# Reading a nanobody interface, swap by swap

The target is a DUF6378 domain-containing protein.

Target sequence: MKATEALINAIDIMQDRGKVYGHPSINQGRIAARLSCLLDYPITDCQAALAMVEVKLARITESPSHTDSYIDAIAYLAIAVQLQTEEDELYV

Starting nanobody, numbered sequentially rather than by an antibody scheme: EVQLVESGGGLVQAGGSLRLSCAASGSTFRYSFMGWYRQAPGKQRVVVASILPDGEAYYSNSVKGRFTISRDNAKNTVYLQMNSLKPEDTAVYYCWLNAGRNRQYWGQGTQVTVSS

Predicted starting complex, target first:
């Protein structure tokens, strides 16, 4: 798989997640709330996305030829950047 | 910028009840997830409860069944109803808001003291 194909596949995965889970701040917010309670520590939605990157990197260690784990890691890292940098679209 | 103001703390006898309020100001409250944390003397701040924009709530094991978190999006306010209070619930209670994009806000805290 070429590097550009990996990026295209990551775009497809992000679009599919949008259809199933909705906006990343809502979905990652639910995950962050659960992690915060589990860990007794305030976890942000961006940090929840970064935690998913770590899950995928751990899978790569166990199965280095599993291309889906690489593509998933790219997708979660892109979501993390969006959650870190995107402004809220709501105006008062 | 979001600002959080807690109220409703005080001194109460064991077995009693208190209701904490946290009023939020800012443009992002409706889509924020919020929570209550507490810090007992000499201890680290720990989670009490969290609530999502749609009202789905999460609780630490130590308060399940006794505490209820709720939100009123029209008033930009989150509440913590604390029932069956115990001396170990004595702490400063902090309102917390995650506004997305790694932005977190904390209130100044309200003291809750539960006497035997």
């Amino acid at each position: 798989m070429k590097a550009t194909e990996a990026l295209i596949n990551a775009i497809d995965i992000m679009q599919d997640r949008g259809k199933v889970y909705g906006h990343p701040s809502i979905n990652q917010g639910r995950i962050a709330a659960r992690l915060s309670c589990l860990l007794d520590y305030p976890i942000t939605d961006c940090q929840a996305a970064l935690a998913m990157v770590e899950v995928k990197l751990a899978r790569i260690t166990e199965s280095p030829s599993h291309t889906d784990s690489y593509i998933d890691a790219i997708a979660y890292l892109a979501i993390a950047v969006q959650l870190q940098t995107e402004e809220d679209e709501l105006y008062v | 910028e979001v600002q959080l103001v807690e109220s409703g703390g005080g001194l109460v006898q064991a077995g009693g009840s208190l209701r904490l309020s946290c009023a939020a100001s800012g443009s992002t409250f409706r889509y924020s997830f919020m929570g209550w944390y507490r810090q007992a003397p000499g201890k680290q701040r720990v989670v009490v409860a969290s609530i999502l924009p749609d009202g789905e709530a999460y609780y630490s094991n130590s308060v399940k069944g006794r505490f209820t978190i709720s939100r009123d999006n029209a008033k930009n306010t989150v509440y913590l109803q604390m029932n069956s209070l115990k001396p170990e619930d004595t702490a400063v209670y902090y309102c917390w808001l995650n506004a997305g994009r790694n932005r977190q806000y904390w209130g100044q805290g309200t003291q809750v003291t539960v006497s035997s």

All structures here are computed, so every effect on binding is a prediction, not a measurement.

## CDR3 and the neighbouring loops

Problem: The first mutant swaps S to T at position 50 and N to R at position 102. Binder S50 grazes target A33, while N102 hydrogen-bonds to target T44 and Q84 and rests against C46. What happens to binding?

Solution: Predicted binding is weaker, and the starting design remains the baseline, the best design so far. The mutant has no reliable pose. Arginine may fit poorly in asparagine's polar niche, but either swap could be responsible.

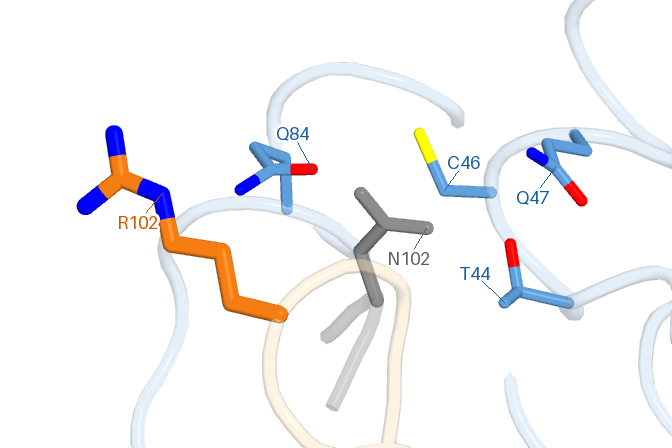
N to R at position 102, overlaid on the earlier pose near target T44, C46 and Q84, with the old side chain gray, the new one orange and the target blue. The close-ups each come from a single predicted structure, whose polar contacts are dashed; the text goes by what most predictions agree on, which may be fewer bonds.

Problem: Binder R101 lies along target residues 83 to 88, making backbone hydrogen bonds and a salt bridge to D88. What does R to H at position 101 do?

Solution: Predicted affinity holds about level, and the baseline stays. Histidine loses the salt bridge but hydrogen-bonds with target L83, Q84 and E87, which may compensate.

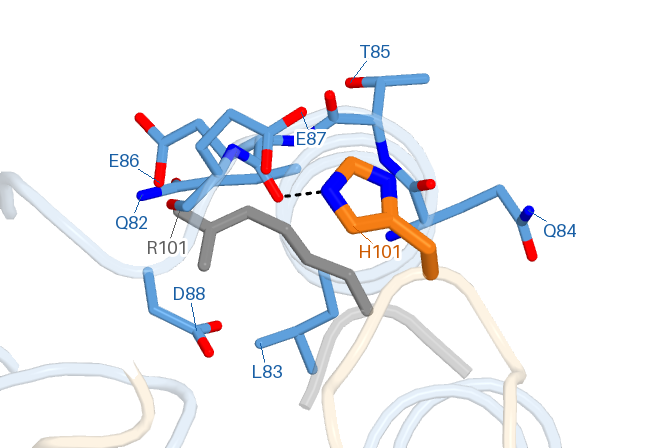
R to H at position 101, beside target residues Q82 through D88.

Problem: Binder R103 also forms a salt bridge with target D88. How does R to K at position 103 fare?

Solution: By the model, the mutant is about as likely to bind, and it is not kept. Retaining the positive charge may suffice, though the pose is too uncertain to tell.

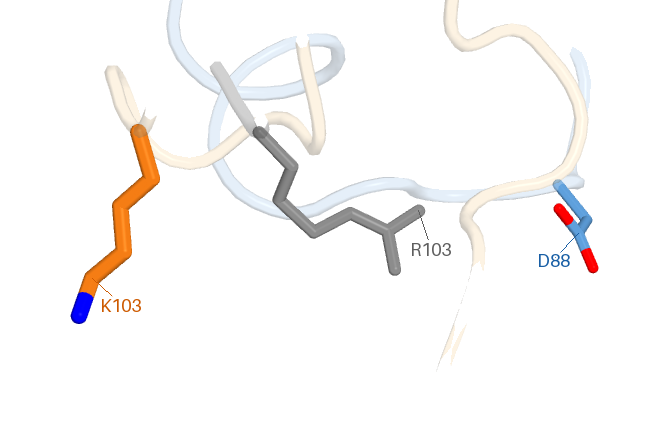
R to K at position 103, with target D88.

Problem: This mutant swaps S to K at position 32 and G to K at position 100. Binder S32 has no consistent partner, and G100 only brushes target D45 and L83. What do two lysines do?

Solution: Predicted affinity rises sharply, and this becomes the baseline. K32 forms a salt bridge with target D45, and K100 lies against target D88. Binder V47 and N98 gain hydrogen bonds to target D40 and D45 respectively, while R101 loosens its hold. Positive charges probably suit this acidic surface, though neither swap is tested alone.

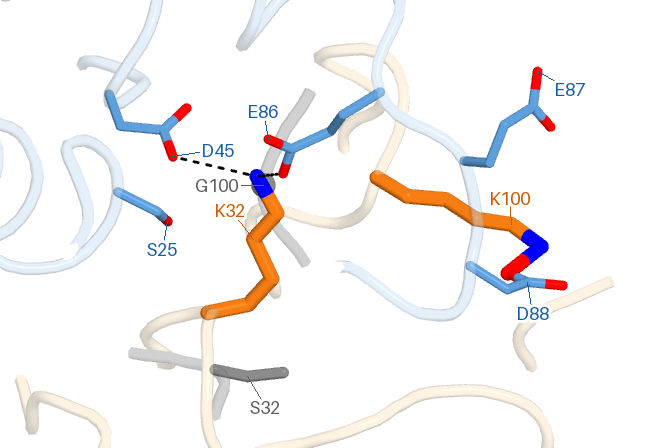
S to K at position 32 and G to K at position 100, near target D45, E86, E87 and D88.

Problem: Binder Y31 now touches target H23 and hydrogen-bonds through its backbone to S25, while R101 skims target residues 83 to 86. What follows from Y to N at position 31 with R to E at position 101?

Solution: The mutant is expected to be a weaker binder and is dropped. N31 hardly reaches the target, and E101 makes a backbone hydrogen bond with target Q84. Binder K32, K100 and N102 lose their respective links to target D45, D88 and Q84, in the last case a hydrogen bond. Glutamate may be repelled by the acidic stretch, or the missing tyrosine may matter.

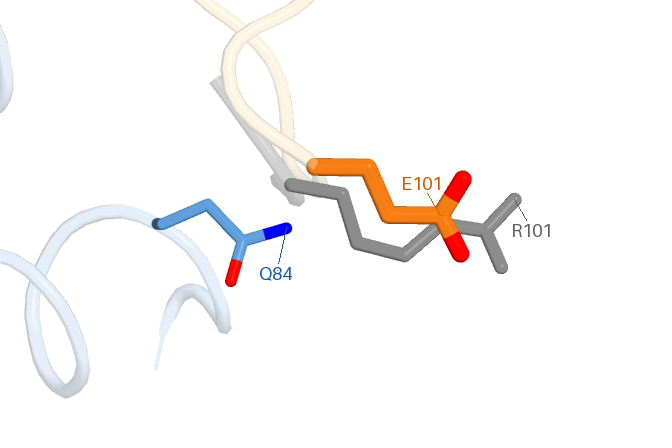
R to E at position 101 near target Q84, with the old binder overlaid on the new pose.

Problem: Binder R30 lightly contacts target E89 and Y91, and R101 again skims target residues 83 to 86. How about R to K at position 30 with R to Q at position 101?

Solution: Predicted affinity falls, so the baseline stands. The backbones of K30 and Q101 hydrogen-bond to target D88 and Q84 respectively. These contacts do not explain the decline.

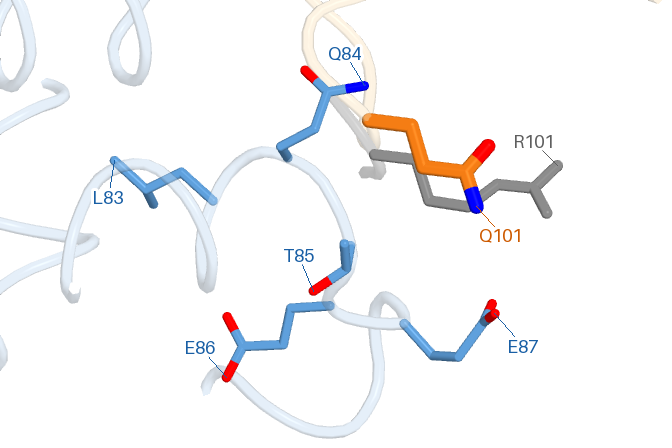
R to Q at position 101, alongside target L83 through E87.

## CDR2 and the helix around target R30

Problem: Binder L52 rests against target G29 and R30. What is the effect of L to D at position 52?

Solution: Predicted binding is much weaker, and leucine stays. No dependable pose emerges, so the cause is unclear. A nearby arginine evidently does not guarantee that an acid will help.

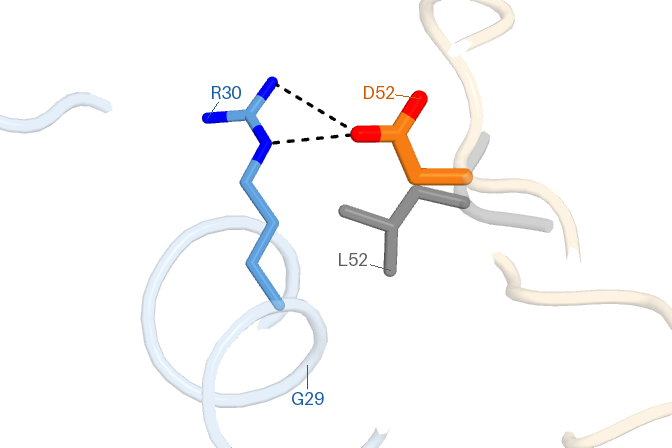
L to D at position 52, facing target G29 and R30.

Problem: Now L to D at position 52 comes with Y to F at position 58 and N to S at position 102. Binder L52 touches target G29 and R30, Y58 touches target A33 and R34, and N102 engages target T44, C46, L83 and Q84. How does the trio compare with the baseline?

Solution: The model finds it far less likely to bind, and it is discarded. Its placement is unreliable, but D52 could account for the loss, given the previous mutant.

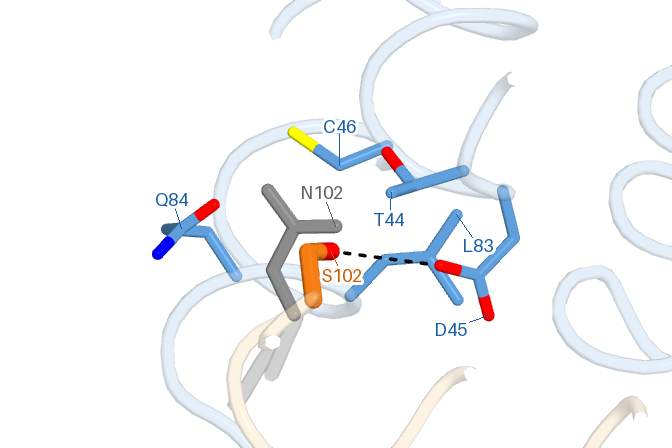
N to S at position 102, among target T44, C46, L83 and Q84.

## Around target A33 and T44

Problem: Binder N98 sits against target T44 and hydrogen-bonds to the backbone of D45. What does N to H at position 98 bring?

Solution: Predicted affinity falls, and asparagine remains. Histidine keeps both contacts and adds a hydrogen bond to target D45, but binder F33 and L52 lose touch with target G29. The larger ring may shift the binder, trading a local gain for losses elsewhere.

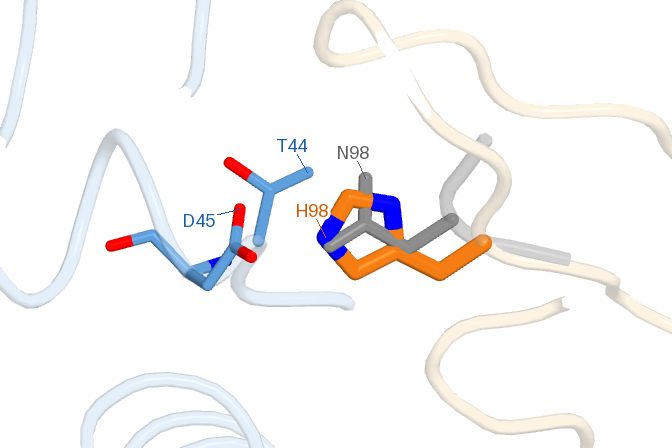
N to H at position 98, with target T44 and D45.

Problem: Binder Y31 contacts target H23 and S25, E56 forms a salt bridge with target R30, and Y58 covers target A33 and R34. What comes of Y to W at position 31, E to Y at position 56 and Y to T at position 58?

Solution: Predicted binding is essentially unchanged, as is the baseline. W31 finds no lasting partner, Y56 leans on target R30, and T58 keeps only target A33. The lost contacts may be dispensable, or the swaps may offset one another.

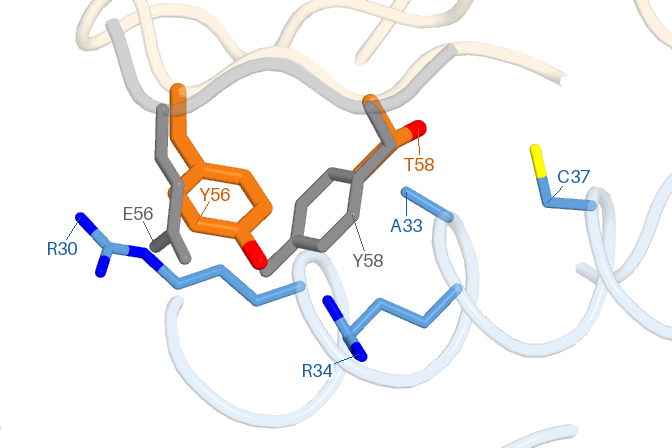
E to Y at position 56 and Y to T at position 58, near target R30, A33 and R34.

Problem: Consider R to S at position 30, F to H at position 33 and Y to F at position 58. Binder R30 grazes target E89 and Y91, F33 meets target G29 and A32, and Y58 covers target A33 and R34. Which way does binding go?

Solution: Predicted binding is stronger, and all three swaps enter the baseline. H33 touches target A32 and A33 and hydrogen-bonds to the backbone of I43. S30 has no stable contact, F58 keeps tyrosine's partners, and binder W96 now also meets target I43 and T44. Histidine plausibly helps by combining a flat ring with a polar nitrogen, though this mutant cannot separate the swaps.

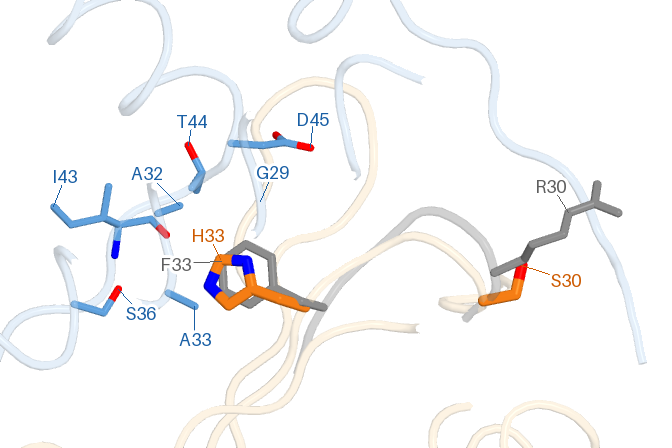
F to H at position 33 and R to S at position 30, with target A32, A33 and I43.

Problem: Binder H33 contacts target A32, A33 and I43, N98 contacts target T44 and D45, and Q104 rests on target T44. What results from H to W at position 33, N to H at position 98 and Q to I at position 104?

Solution: Predicted affinity falls steeply, and none is kept. There is no trustworthy pose to inspect. H98 is already unfavorable alone in an earlier baseline, and bulky tryptophan may add crowding.

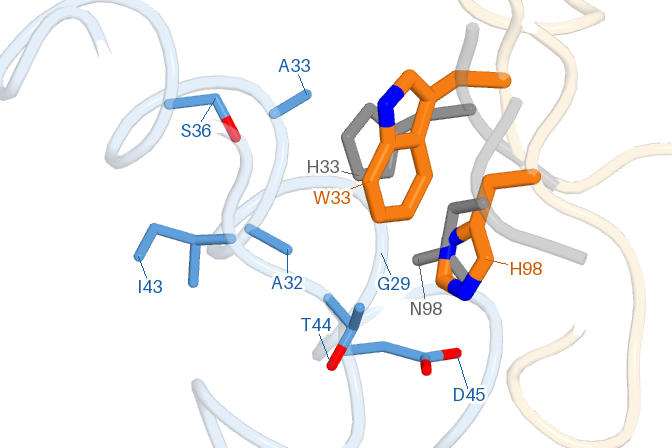
H to W at position 33 and N to H at position 98, near target A33, I43, T44 and D45.

## CDR3 between target T44 and Q84

Problem: Binder N102 hydrogen-bonds to target T44 and Q84 and touches C46. What does N to S at position 102 do by itself?

Solution: Expected binding stays about the same, and the baseline keeps asparagine. Serine hydrogen-bonds to target D45 instead, while binder W96 loses contact with target T44. A small polar residue can apparently find another partner here.

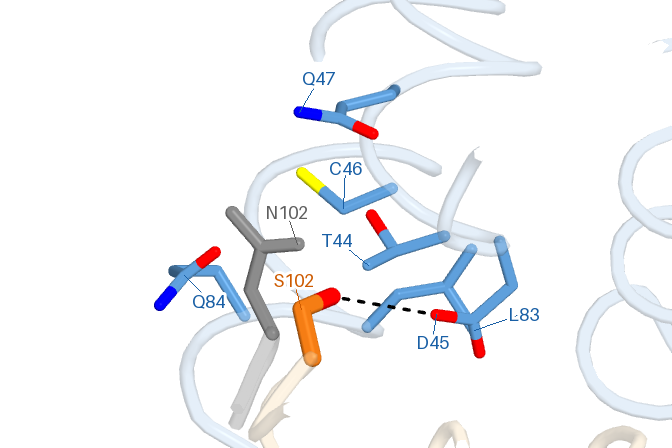
N to S at position 102, beside target T44, D45, C46 and Q84.

Problem: Binder F58 lies on target A33 and R34, N98 engages target T44 and D45, and N102 spans target T44, C46 and Q84. How do F to L at position 58, N to Q at position 98 and N to K at position 102 fare together?

Solution: This is expected to be a far weaker binder and is set aside. The model cannot place it with confidence. Longer side chains at 98 and 102 may overfill their sites, although losing the ring at 58 could contribute.

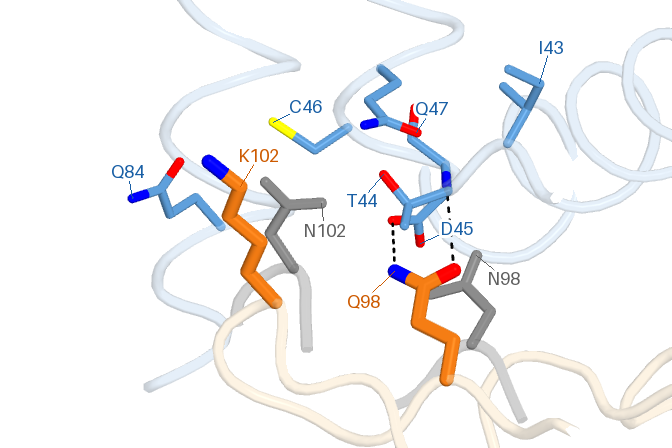
N to Q at position 98 and N to K at position 102, around target T44, D45 and Q84.

## The helix face at target G29 and A33

Problem: In the current baseline, binder L52 touches target R30. What does L to D at position 52 do in this setting?

Solution: Predicted affinity rises, and D52 joins the baseline. Aspartate lies against target R30 without forming a salt bridge, and binder E56 loses its bridge to that arginine. Binder S50 gains packing and a hydrogen bond to the backbone of target A33, and P53 reaches target G29.

The same swap is strongly disfavored before binder S30, H33 and F58 arrive. One or more of them may let CDR2 settle differently on the helix.

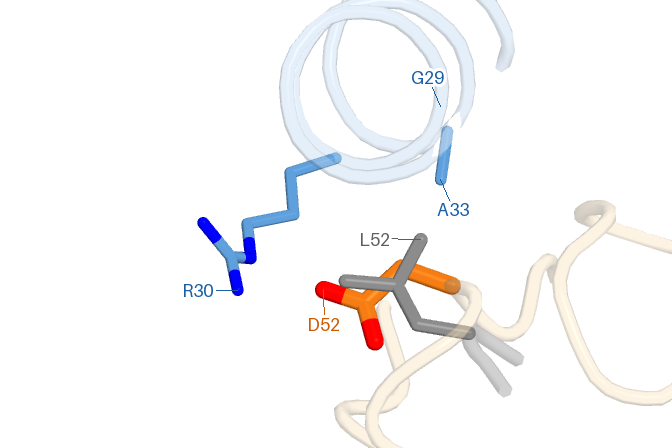
L to D at position 52, with target G29, R30 and A33.

Problem: Binder H33 touches target A32 and A33 and hydrogen-bonds to the backbone of I43. What happens with H to F at position 33, which restores the starting residue?

Solution: The mutant is less likely to bind, by the model, so histidine stays. Phenylalanine touches target G29, A32, A33 and T44 but cannot make the hydrogen bond, and binder P53 parts from target R30. This isolated swap suggests that the polar contact is worth more than broader packing.

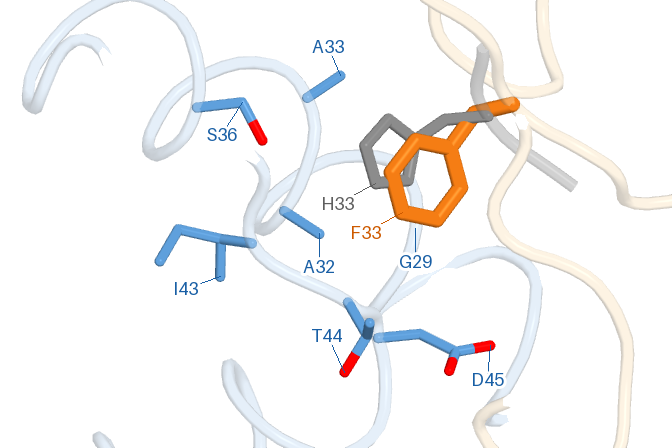
H to F at position 33, among target G29, A32, A33, I43 and T44.

## The whole interface

The best design carries S30, K32, H33, D52, F58 and K100. Its predicted binding is much stronger than the starting design's, with moderate confidence in the modelled interface.

Final sequence: EVQLVESGGGLVQAGGSLRLSCAASGSTFSYKHMGWYRQAPGKQRVVVASIDPDGEAFYSNSVKGRFTISRDNAKNTVYLQMNSLKPEDTAVYYCWLNAKRNRQYWGQGTQVTVSS

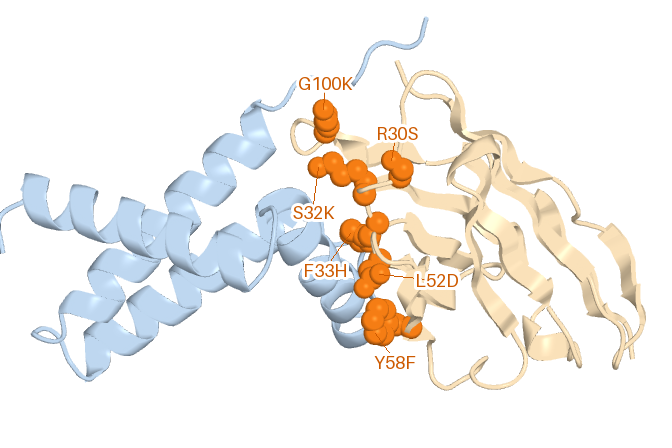
The final complex, with the target pale blue, the binder pale orange and side chains that differ from the start as orange spheres.

The predictions favor positive charge facing the target's D45 and its E86 to D88 stretch, supplied by binder K32 and K100, which are tested only as a pair, and by R101. At binder position 33, they prefer histidine, a compact ring able to hydrogen-bond to the backbone of target I43.

Along the target helix, binder D54 and E56 pair with target R30 and R34, while S50, P53 and F58 provide packing. Aspartate at 52 is favored only with the later set of residues at 30, 33 and 58. Binder Y37, V46, V47, W96 and W106 cover the target from C37 to T44, though no mutant tests them.

Near target T44, the predictions favor asparagine at binder position 98 and a small polar residue, asparagine or serine, at 102. They argue against larger residues at either site, tryptophan at 33 and glutamate at 101, although only histidine at 98 is tested alone among these.